Client: Which surface does this minibinder cover on its target, a HAD-superfamily hydrolase from Leptospira?

The target is: MKNVFIFDMDGVILDSEKIYLDMNQKWFHEMGFNLPIHIHQKYVGISAKIFWNFLKSEFNLPEEIDHYIQLEKEMKFNTLSSLELKPTIYLIEYLNFLKSKNYKIALASSSLRKNINLILNKLNITNYFDFIISGEEVTLGKPNPEIFLKVSQFFNCNINNCVVIEDSTNGIKAAKAANMFCIGFFNPNSGNQDLSLADIVIDNFKDKKIYEF

The 64-residue starting binder is: MAKLKYTEKDGYAYIEKSDFKEFLHDYFHDPKSELTDQEFYIIQQIAREINDDDEDEVYKVELQ

Predicted structure:
Amino acid sequence: MKNVFIFDMDGVILDSEKIYLDMNQKWFHEMGFNLPIHIHQKYVGISAKIFWNFLKSEFNLPEEIDHYIQLEKEMKFNTLSSLELKPTIYLIEYLNFLKSKNYKIALASSSLRKNINLILNKLNITNYFDFIISGEEVTLGKPNPEIFLKVSQFFNCNINNCVVIEDSTNGIKAAKAANMFCIGFFNPNSGNQDLSLADIVIDNFKDKKIYEF
Amino acid sequence: MAKLKYTEKDGYAYIEKSDFKEFLHDYFHDPKSELTDQEFYIIQQIAREINDDDEDEVYKVELQ
Repeated sequence: MKNVFIFDMDGVILDSEKIYLDMNQKWFHEMGFNLPIHIHQKYVGISAKIFWNFLKSEFNLPEEIDHYIQLEKEMKFNTLSSLELKPTIYLIEYLNFLKSKNYKIALASSSLRKNINLILNKLNITNYFDFIISGEEVTLGKPNPEIFLKVSQFFNCNINNCVVIEDSTNGIKAAKAANMFCIGFFNPNSGNQDLSLADIVIDNFKDKKIYEF
Repeated sequence: MAKLKYTEKDGYAYIEKSDFKEFLHDYFHDPKSELTDQEFYIIQQIAREINDDDEDEVYKVELQ
């Protein structure tokens, strides 16, 4: 019986990749360079160290890459703080449905704990989640299954009771490595993600397939 | 199509830093380029070494 639902945040709860892309495009312009959008979108799924190594070399940036990475982290938090945030369409309806079934709801995100807390508070959805885990609280990030296994450990439940909702190649790989059922959430702003390993694929939270657990 | 160049010896990949720079340029500038599983693994290992003040001209990565 599927009764534990584990949500990724970025690209699932909130279309955050679009927010960060717009933020960085403005910042790059202020630094005196332009990065075509199709190049910038390849950052999705690539570590910040690799992307900033590319940018530093490509544009002869004067500071160490860790300087830019730290500034990007601060800017992400400040940008999220300043914006009116909207949840993914029909997400609230689906969370209400899961609660009406007395199912457990968890969030498992690679993002910093402070960003998770800010987003959930601004969306006024914190109280839907029975457990929240950040990438800061695991040893190995996605595609390693650790973050999802820690959710099942918290609830003391069988992995066969768990459903993961993910939009990313690495997130789906992590769910399958944990032997959990995985709903692939198609988000056009998440770049080139491979959803083929997901057990089912949806593009919105009204899809009837996710109401029949 | 971008291709990461490296020398393989005794279970290690040796990637010239100049070849890595060229690879990243080619990868990011081609919107259709994709990473093989091996390339993704090597890149992730190199990411752990970036900003090392090592004078070596080569990244050394233990292969899986």

Consultant: Mainly a helical patch where the target's hydrophobic Ile39, Ile50, Phe51 and Phe54 lie beside its charged Lys42 and Glu58. The binder covers it with two helices and adjoining loops. All structures and binding effects here are computed predictions, not experimental observations.

Client: The first trial is L24F+I43V. What happens?

Consultant: The pair is predicted to be severely damaging. Binder Leu24 in helix 1 and Ile43 in helix 2 both rest against target Ile50, with Leu24 also reaching Phe54. The variant has no reliable placement; enlarging one side chain while shortening the other may spoil their shared fit.

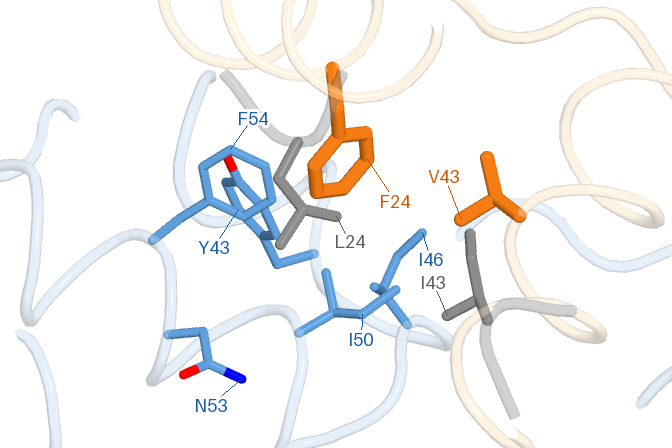
L24F+I43V, with old side chains gray, new ones orange, and target residues, including Ile50 and Phe54, blue. Each close-up shows one of several predicted models, with close polar atoms joined by dashes; the text counts only contacts that most of the models share.

Client: What about Y27W+D30E?

Consultant: It is predicted to be strongly damaging. Binder Tyr27 in helix 1 and Asp30 in the following loop make backbone hydrogen bonds with target Lys42. Both substitutions add bulk there, but without a dependable bound structure the cause stays open.

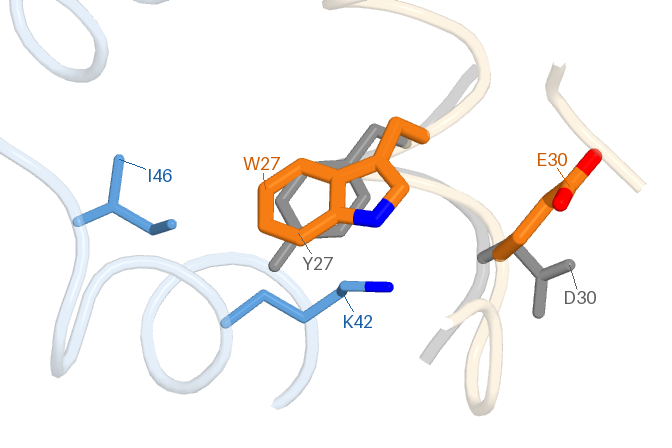
Y27W+D30E beside target Lys42 and Ile46.

Client: And Y27F+N51D?

Consultant: This is predicted to be damaging. Binder Phe27 keeps the contacts with target Lys42, while loop residue 51 loses its hydrogen bond to target Asp66. Aspartate lacks asparagine's donor group, which may contribute.

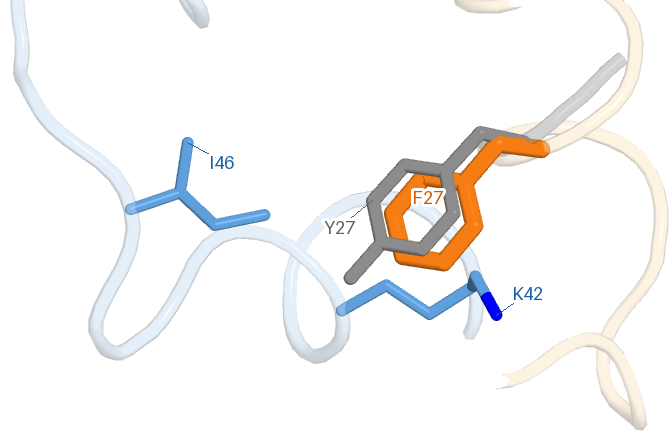
Y27F near target Lys42 and Ile46.

Client: How does K21N+Y27E fare?

Consultant: The predicted effect is severely damaging. Originally, binder Lys21 in helix 1 hydrogen-bonds to target Ser57, and Tyr27 leans on target Lys42. The variant cannot be placed with confidence, perhaps because it gives up both lysine's reach and the aromatic ring.

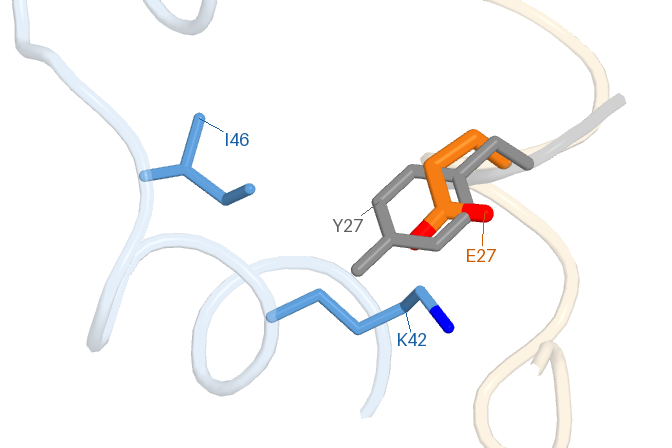
Y27E overlaid on the earlier pose, with target Lys42 and Ile46.

Client: What does D30P+S33D do in the loop after helix 1?

Consultant: It is predicted to be highly damaging. Binder Asp30 and Ser33 both hold target Lys42 through backbone hydrogen bonds, and serine adds a side-chain bond. No convincing complex emerges afterward. Proline may distort the loop, or serine's hydroxyl may be missed.

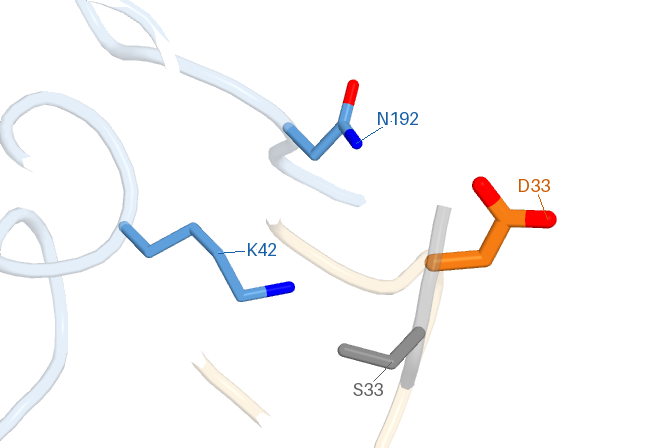
S33D overlaid on the earlier pose, with target Lys42 and Asn192.

Client: And the loop substitutions D30M+I50W?

Consultant: Together they are predicted to be severely damaging. Binder Asp30 meets target Lys42, and the binder's own Ile50 lies against target Asn53. With two larger side chains, the binding arrangement becomes uncertain, so neither can be singled out.

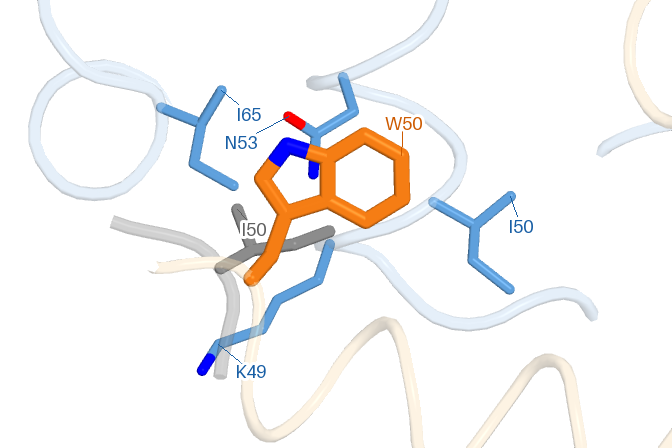
Binder I50W near target Lys49, Ile50, Asn53 and Ile65.

Client: What comes of Y27F+F40M?

Consultant: That trial is predicted to be damaging. Binder Phe27 still engages target Lys42. In helix 2, Phe40 sits against target Asn170, whereas Met40 only grazes Gly45 and Ile46. Binder Pro31 also leaves target His38, so looser packing is a plausible cause.

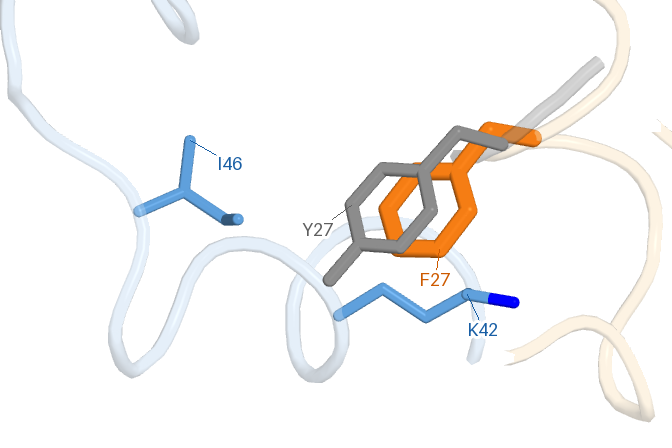
Y27F alongside target Lys42 and Ile46.

Client: How about N51D+D53N?

Consultant: It is predicted to be tolerated, with essentially no change, and is not kept. Binder residue 51 trades its hydrogen bond for a negative charge near target Glu64 and Asp66; loop residue 53 makes no lasting contact either way. The contacts don't explain why this costs so little.

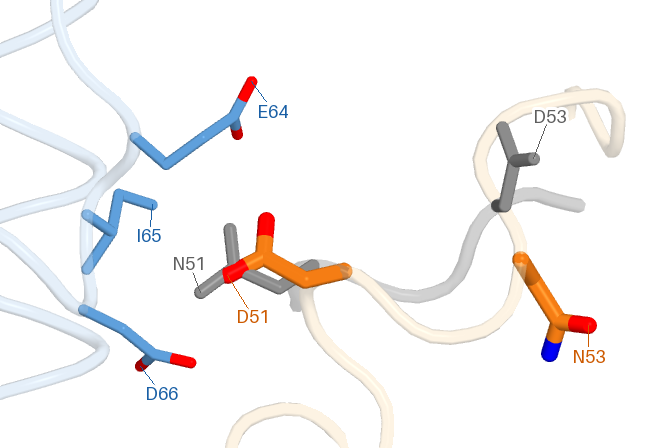
N51D+D53N near target Glu64, Ile65 and Asp66.

Client: And Y27F+H29D?

Consultant: The prediction is strongly damaging. Binder Phe27 preserves its contacts, but His29 in helix 1 touches target Ile39 and Phe54 and hydrogen-bonds to Glu58, and Asp29 does none of this. A short acid probably suits neither those hydrophobic residues nor the glutamate.

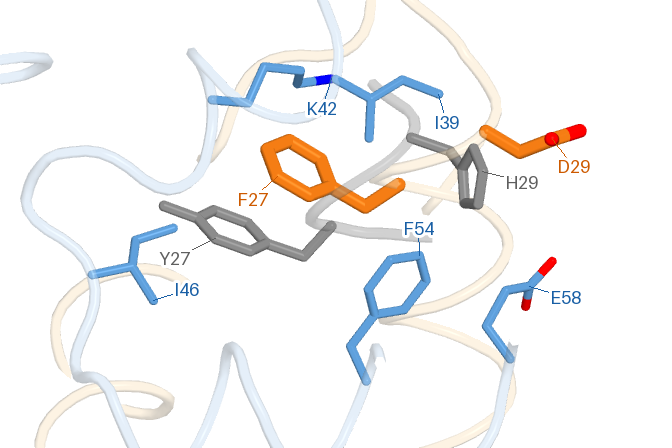
Y27F+H29D with target Ile39, Lys42, Phe54 and Glu58.

Client: What about H29R+N51M?

Consultant: This pair is predicted to be severely damaging. It replaces the binder's hydrogen-bonding partners for target Glu58 and Asp66, and no trustworthy pose results. Arginine could complement Glu58 but may pack less well than a ring. The starting sequence remains the best design so far.

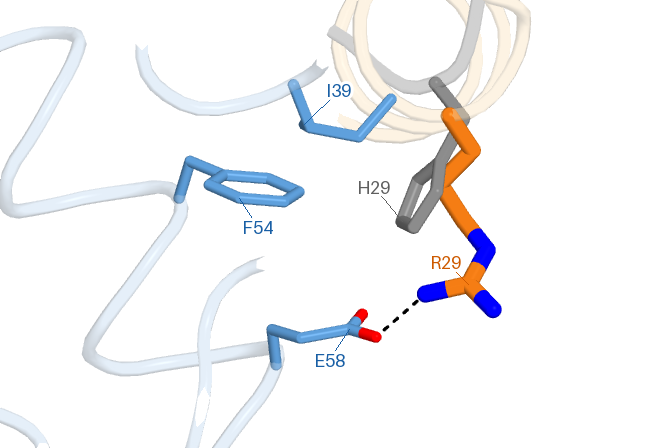
H29R near target Ile39, Phe54 and Glu58.

Client: What happens with I43L+D52E?

Consultant: It is predicted to be advantageous and becomes the best design so far. Binder Leu43 meets target Ile50 just as isoleucine does, loop residue 52 has no stable contact before or after, and Asn51 loses its bond to target Asp66. These contacts leave the gain unexplained.

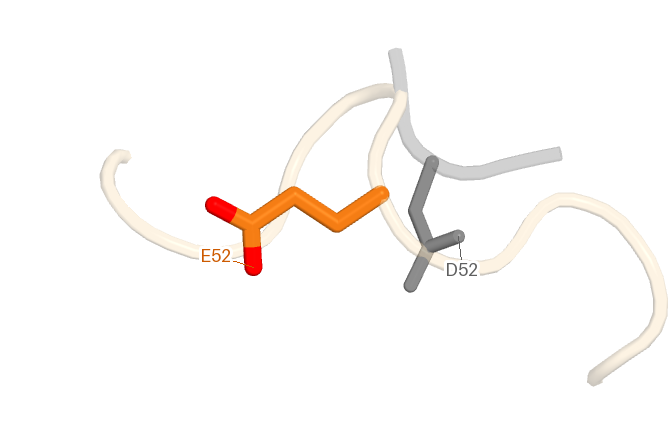
D52E, with no target residue close enough to draw.

Client: On that background, how does F28V+L43A fare?

Consultant: A severely damaging effect is predicted. Binder Phe28 in helix 1 nestles among target Ile39, Lys42, Phe51 and Phe54, while Leu43 covers target Ile50. Shrinking both probably strips away too much hydrophobic surface, and the variant finds no reliable position.

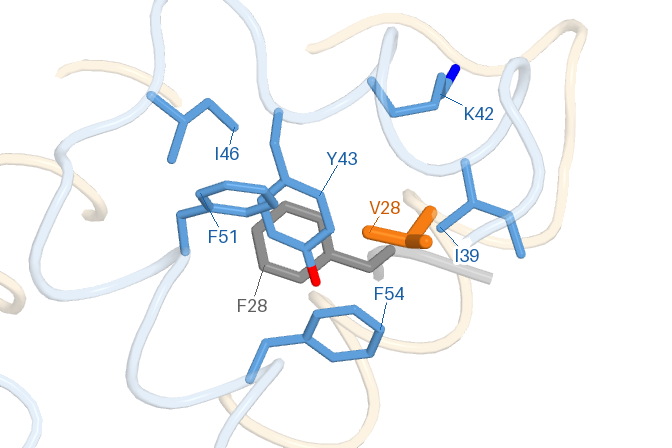
F28V among target Ile39, Lys42, Phe51 and Phe54.

Client: And Y27F+H29W?

Consultant: These substitutions are predicted to be advantageous, and both carry forward. Binder Phe27 holds on to target Lys42. Trp29 retains histidine's contacts with target Ile39, Phe54 and Glu58 and adds Pro36. Its larger ring still donates a hydrogen bond, a plausible benefit, though neither substitution is tested alone.

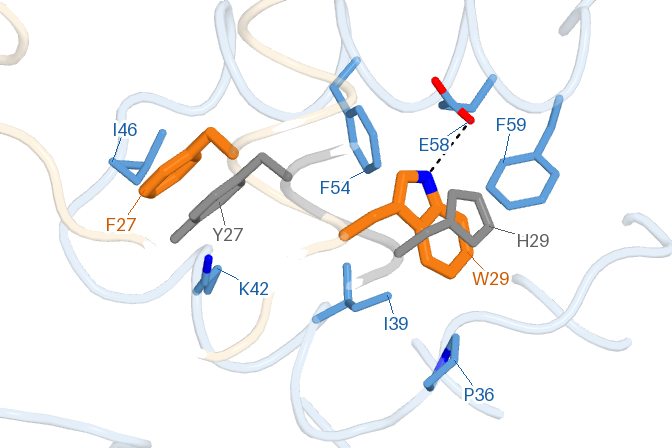
Y27F+H29W with target Pro36, Ile39, Lys42, Phe54 and Glu58.

Client: What does F40M+Q45L do in helix 2?

Consultant: It is predicted to be advantageous, giving a new best design so far. Binder Phe40 by now touches target Pro143 and Asn170; Met40 keeps only Pro143. Leu45 brushes target Leu140, where glutamine has no steady partner.

Elsewhere, binder Tyr41 gains packing with target Leu140, Gln44 bonds to the backbone of target Gly141, and Phe28 adds a backbone bond with target His38. The helix may settle differently. Since F40M also appears in a damaging pair, its value may depend on context.

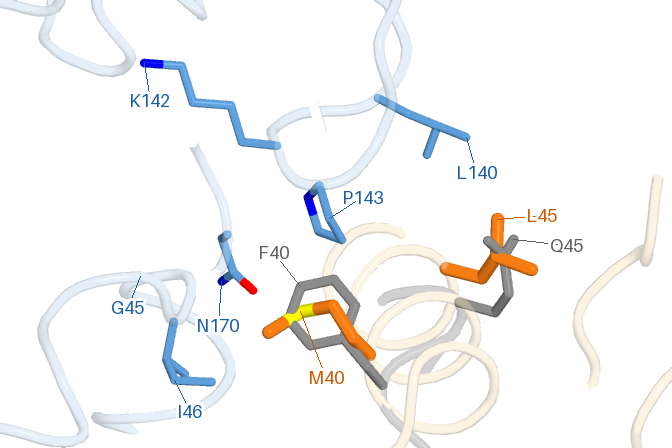
F40M+Q45L near target Leu140, Pro143 and Asn170.

Client: How about H25Q+W29D?

Consultant: That is predicted to be damaging. Binder His25 and Trp29 both hydrogen-bond from helix 1 to target Glu58, whereas Gln25 and Asp29 merely skim the surface. Binder Phe28 also loses its bond with target His38. Losing both rings and their bonds probably loosens this patch.

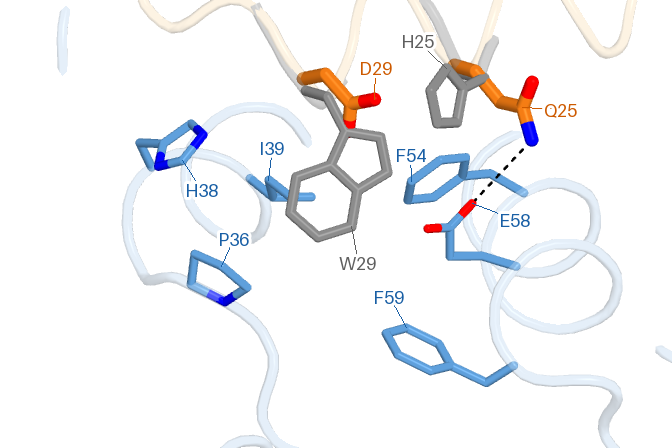
H25Q+W29D beside target His38, Ile39, Phe54 and Glu58.

Client: And D30H+Y59K?

Consultant: The combination is predicted to be strongly damaging. Binder His30 keeps the backbone bond with target Lys42, and residue 59 in strand 3 still only grazes target Asn53. Nearby, binder Phe20 and Leu24 gain Asn53, Leu24 leaves target Ile50, and Phe28 and Trp29 lose backbone bonds with target His38, Phe28 gaining one with Lys42. This suggests helix 1 shifts, for unclear reasons.

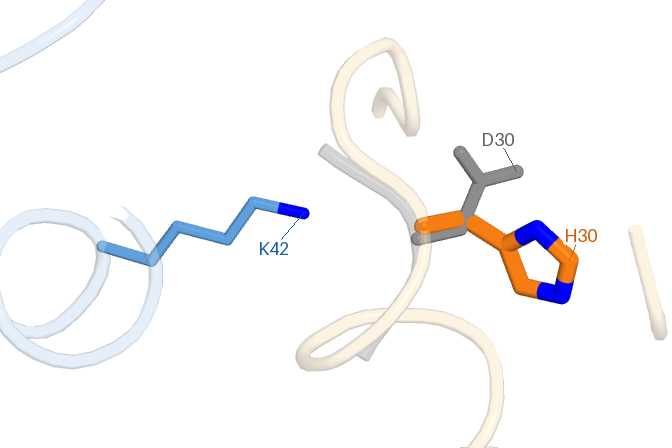
D30H next to target Lys42.

Client: What comes of L24V+E52W?

Consultant: It is predicted to be damaging. Binder Val24 still touches target Ile50 and Phe54. Glu52, although near target Glu64, by now forms a salt bridge with Lys56 and a hydrogen bond to Ile65's backbone. Trp52 exchanges these for packing along target Lys49, Ile50, Asn53 and Ile65. Binder Trp29 and Met40 gain some packing, but Phe28 leaves target Ile39, and the backbone bonds with target His38 disappear. The added packing apparently fails to repay those losses.

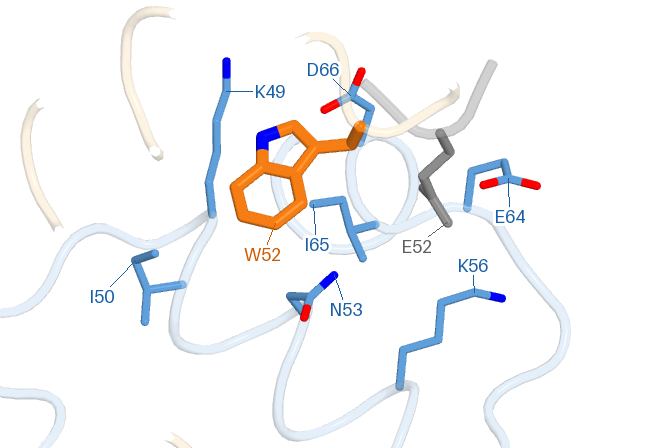
E52W among target Lys49, Asn53, Lys56 and Ile65.

Client: And F27E+F28W?

Consultant: The predicted outcome is severely damaging. Both binder phenylalanines lie against target Lys42 and Ile46, with Phe28 also filling the hydrophobic patch. The variant has no credible placement; glutamate removes a ring, and tryptophan may be too large.

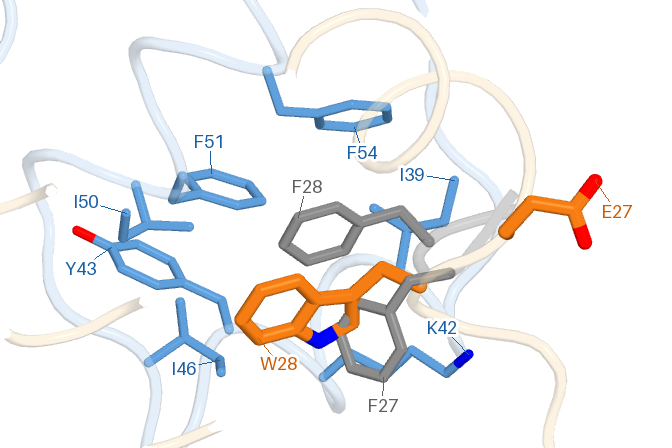
F27E+F28W overlaid on the earlier pose, with target Lys42, Ile46, Phe51 and Phe54.

Client: Which design comes out best overall?

Consultant: The one carrying Y27F+H29W+F40M+I43L+Q45L+D52E. It is predicted to be far better than the start, with a confidently modelled interface.

Its sequence is: MAKLKYTEKDGYAYIEKSDFKEFLHDFFWDPKSELTDQEMYILQLIAREINEDDEDEVYKVELQ

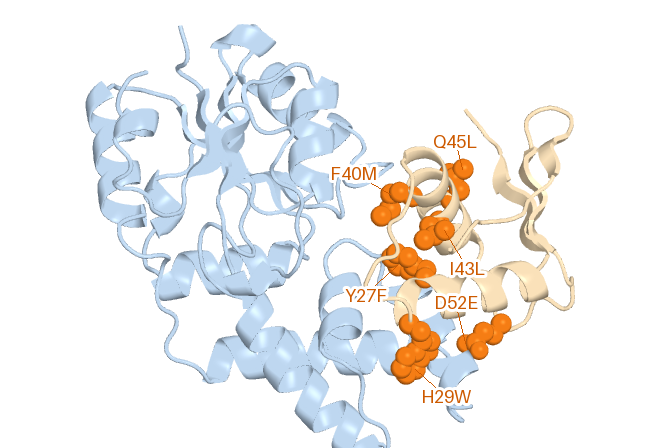
The whole final complex, with the target pale blue, the binder pale orange, and side chains that differ from the start as orange spheres.

Client: So what does this target want from a binder?

Consultant: The predictions favor a hydrophobic, largely aromatic face on helix 1: binder Phe20, Leu24, Phe27, Phe28 and Trp29 over target Ile39, Ile46, Ile50, Phe51 and Phe54. Rings that donate hydrogen bonds, at binder positions 25 and 29, suit target Glu58, while the loop with Asp30 and Ser33 holds target Lys42.

On helix 2, they favor binder Leu43 and Ala47 against target Ile50, Met40 and Tyr41 against target Pro143 and Leu140, and Asp37 paired with target Lys173. Binder Glu52 adds a salt bridge to target Lys56.

They disfavor acids at binder positions 27 and 29, resizing Leu24 or Phe28, and replacing Asp30. Because every trial pairs two substitutions, these single-position lessons remain inferences.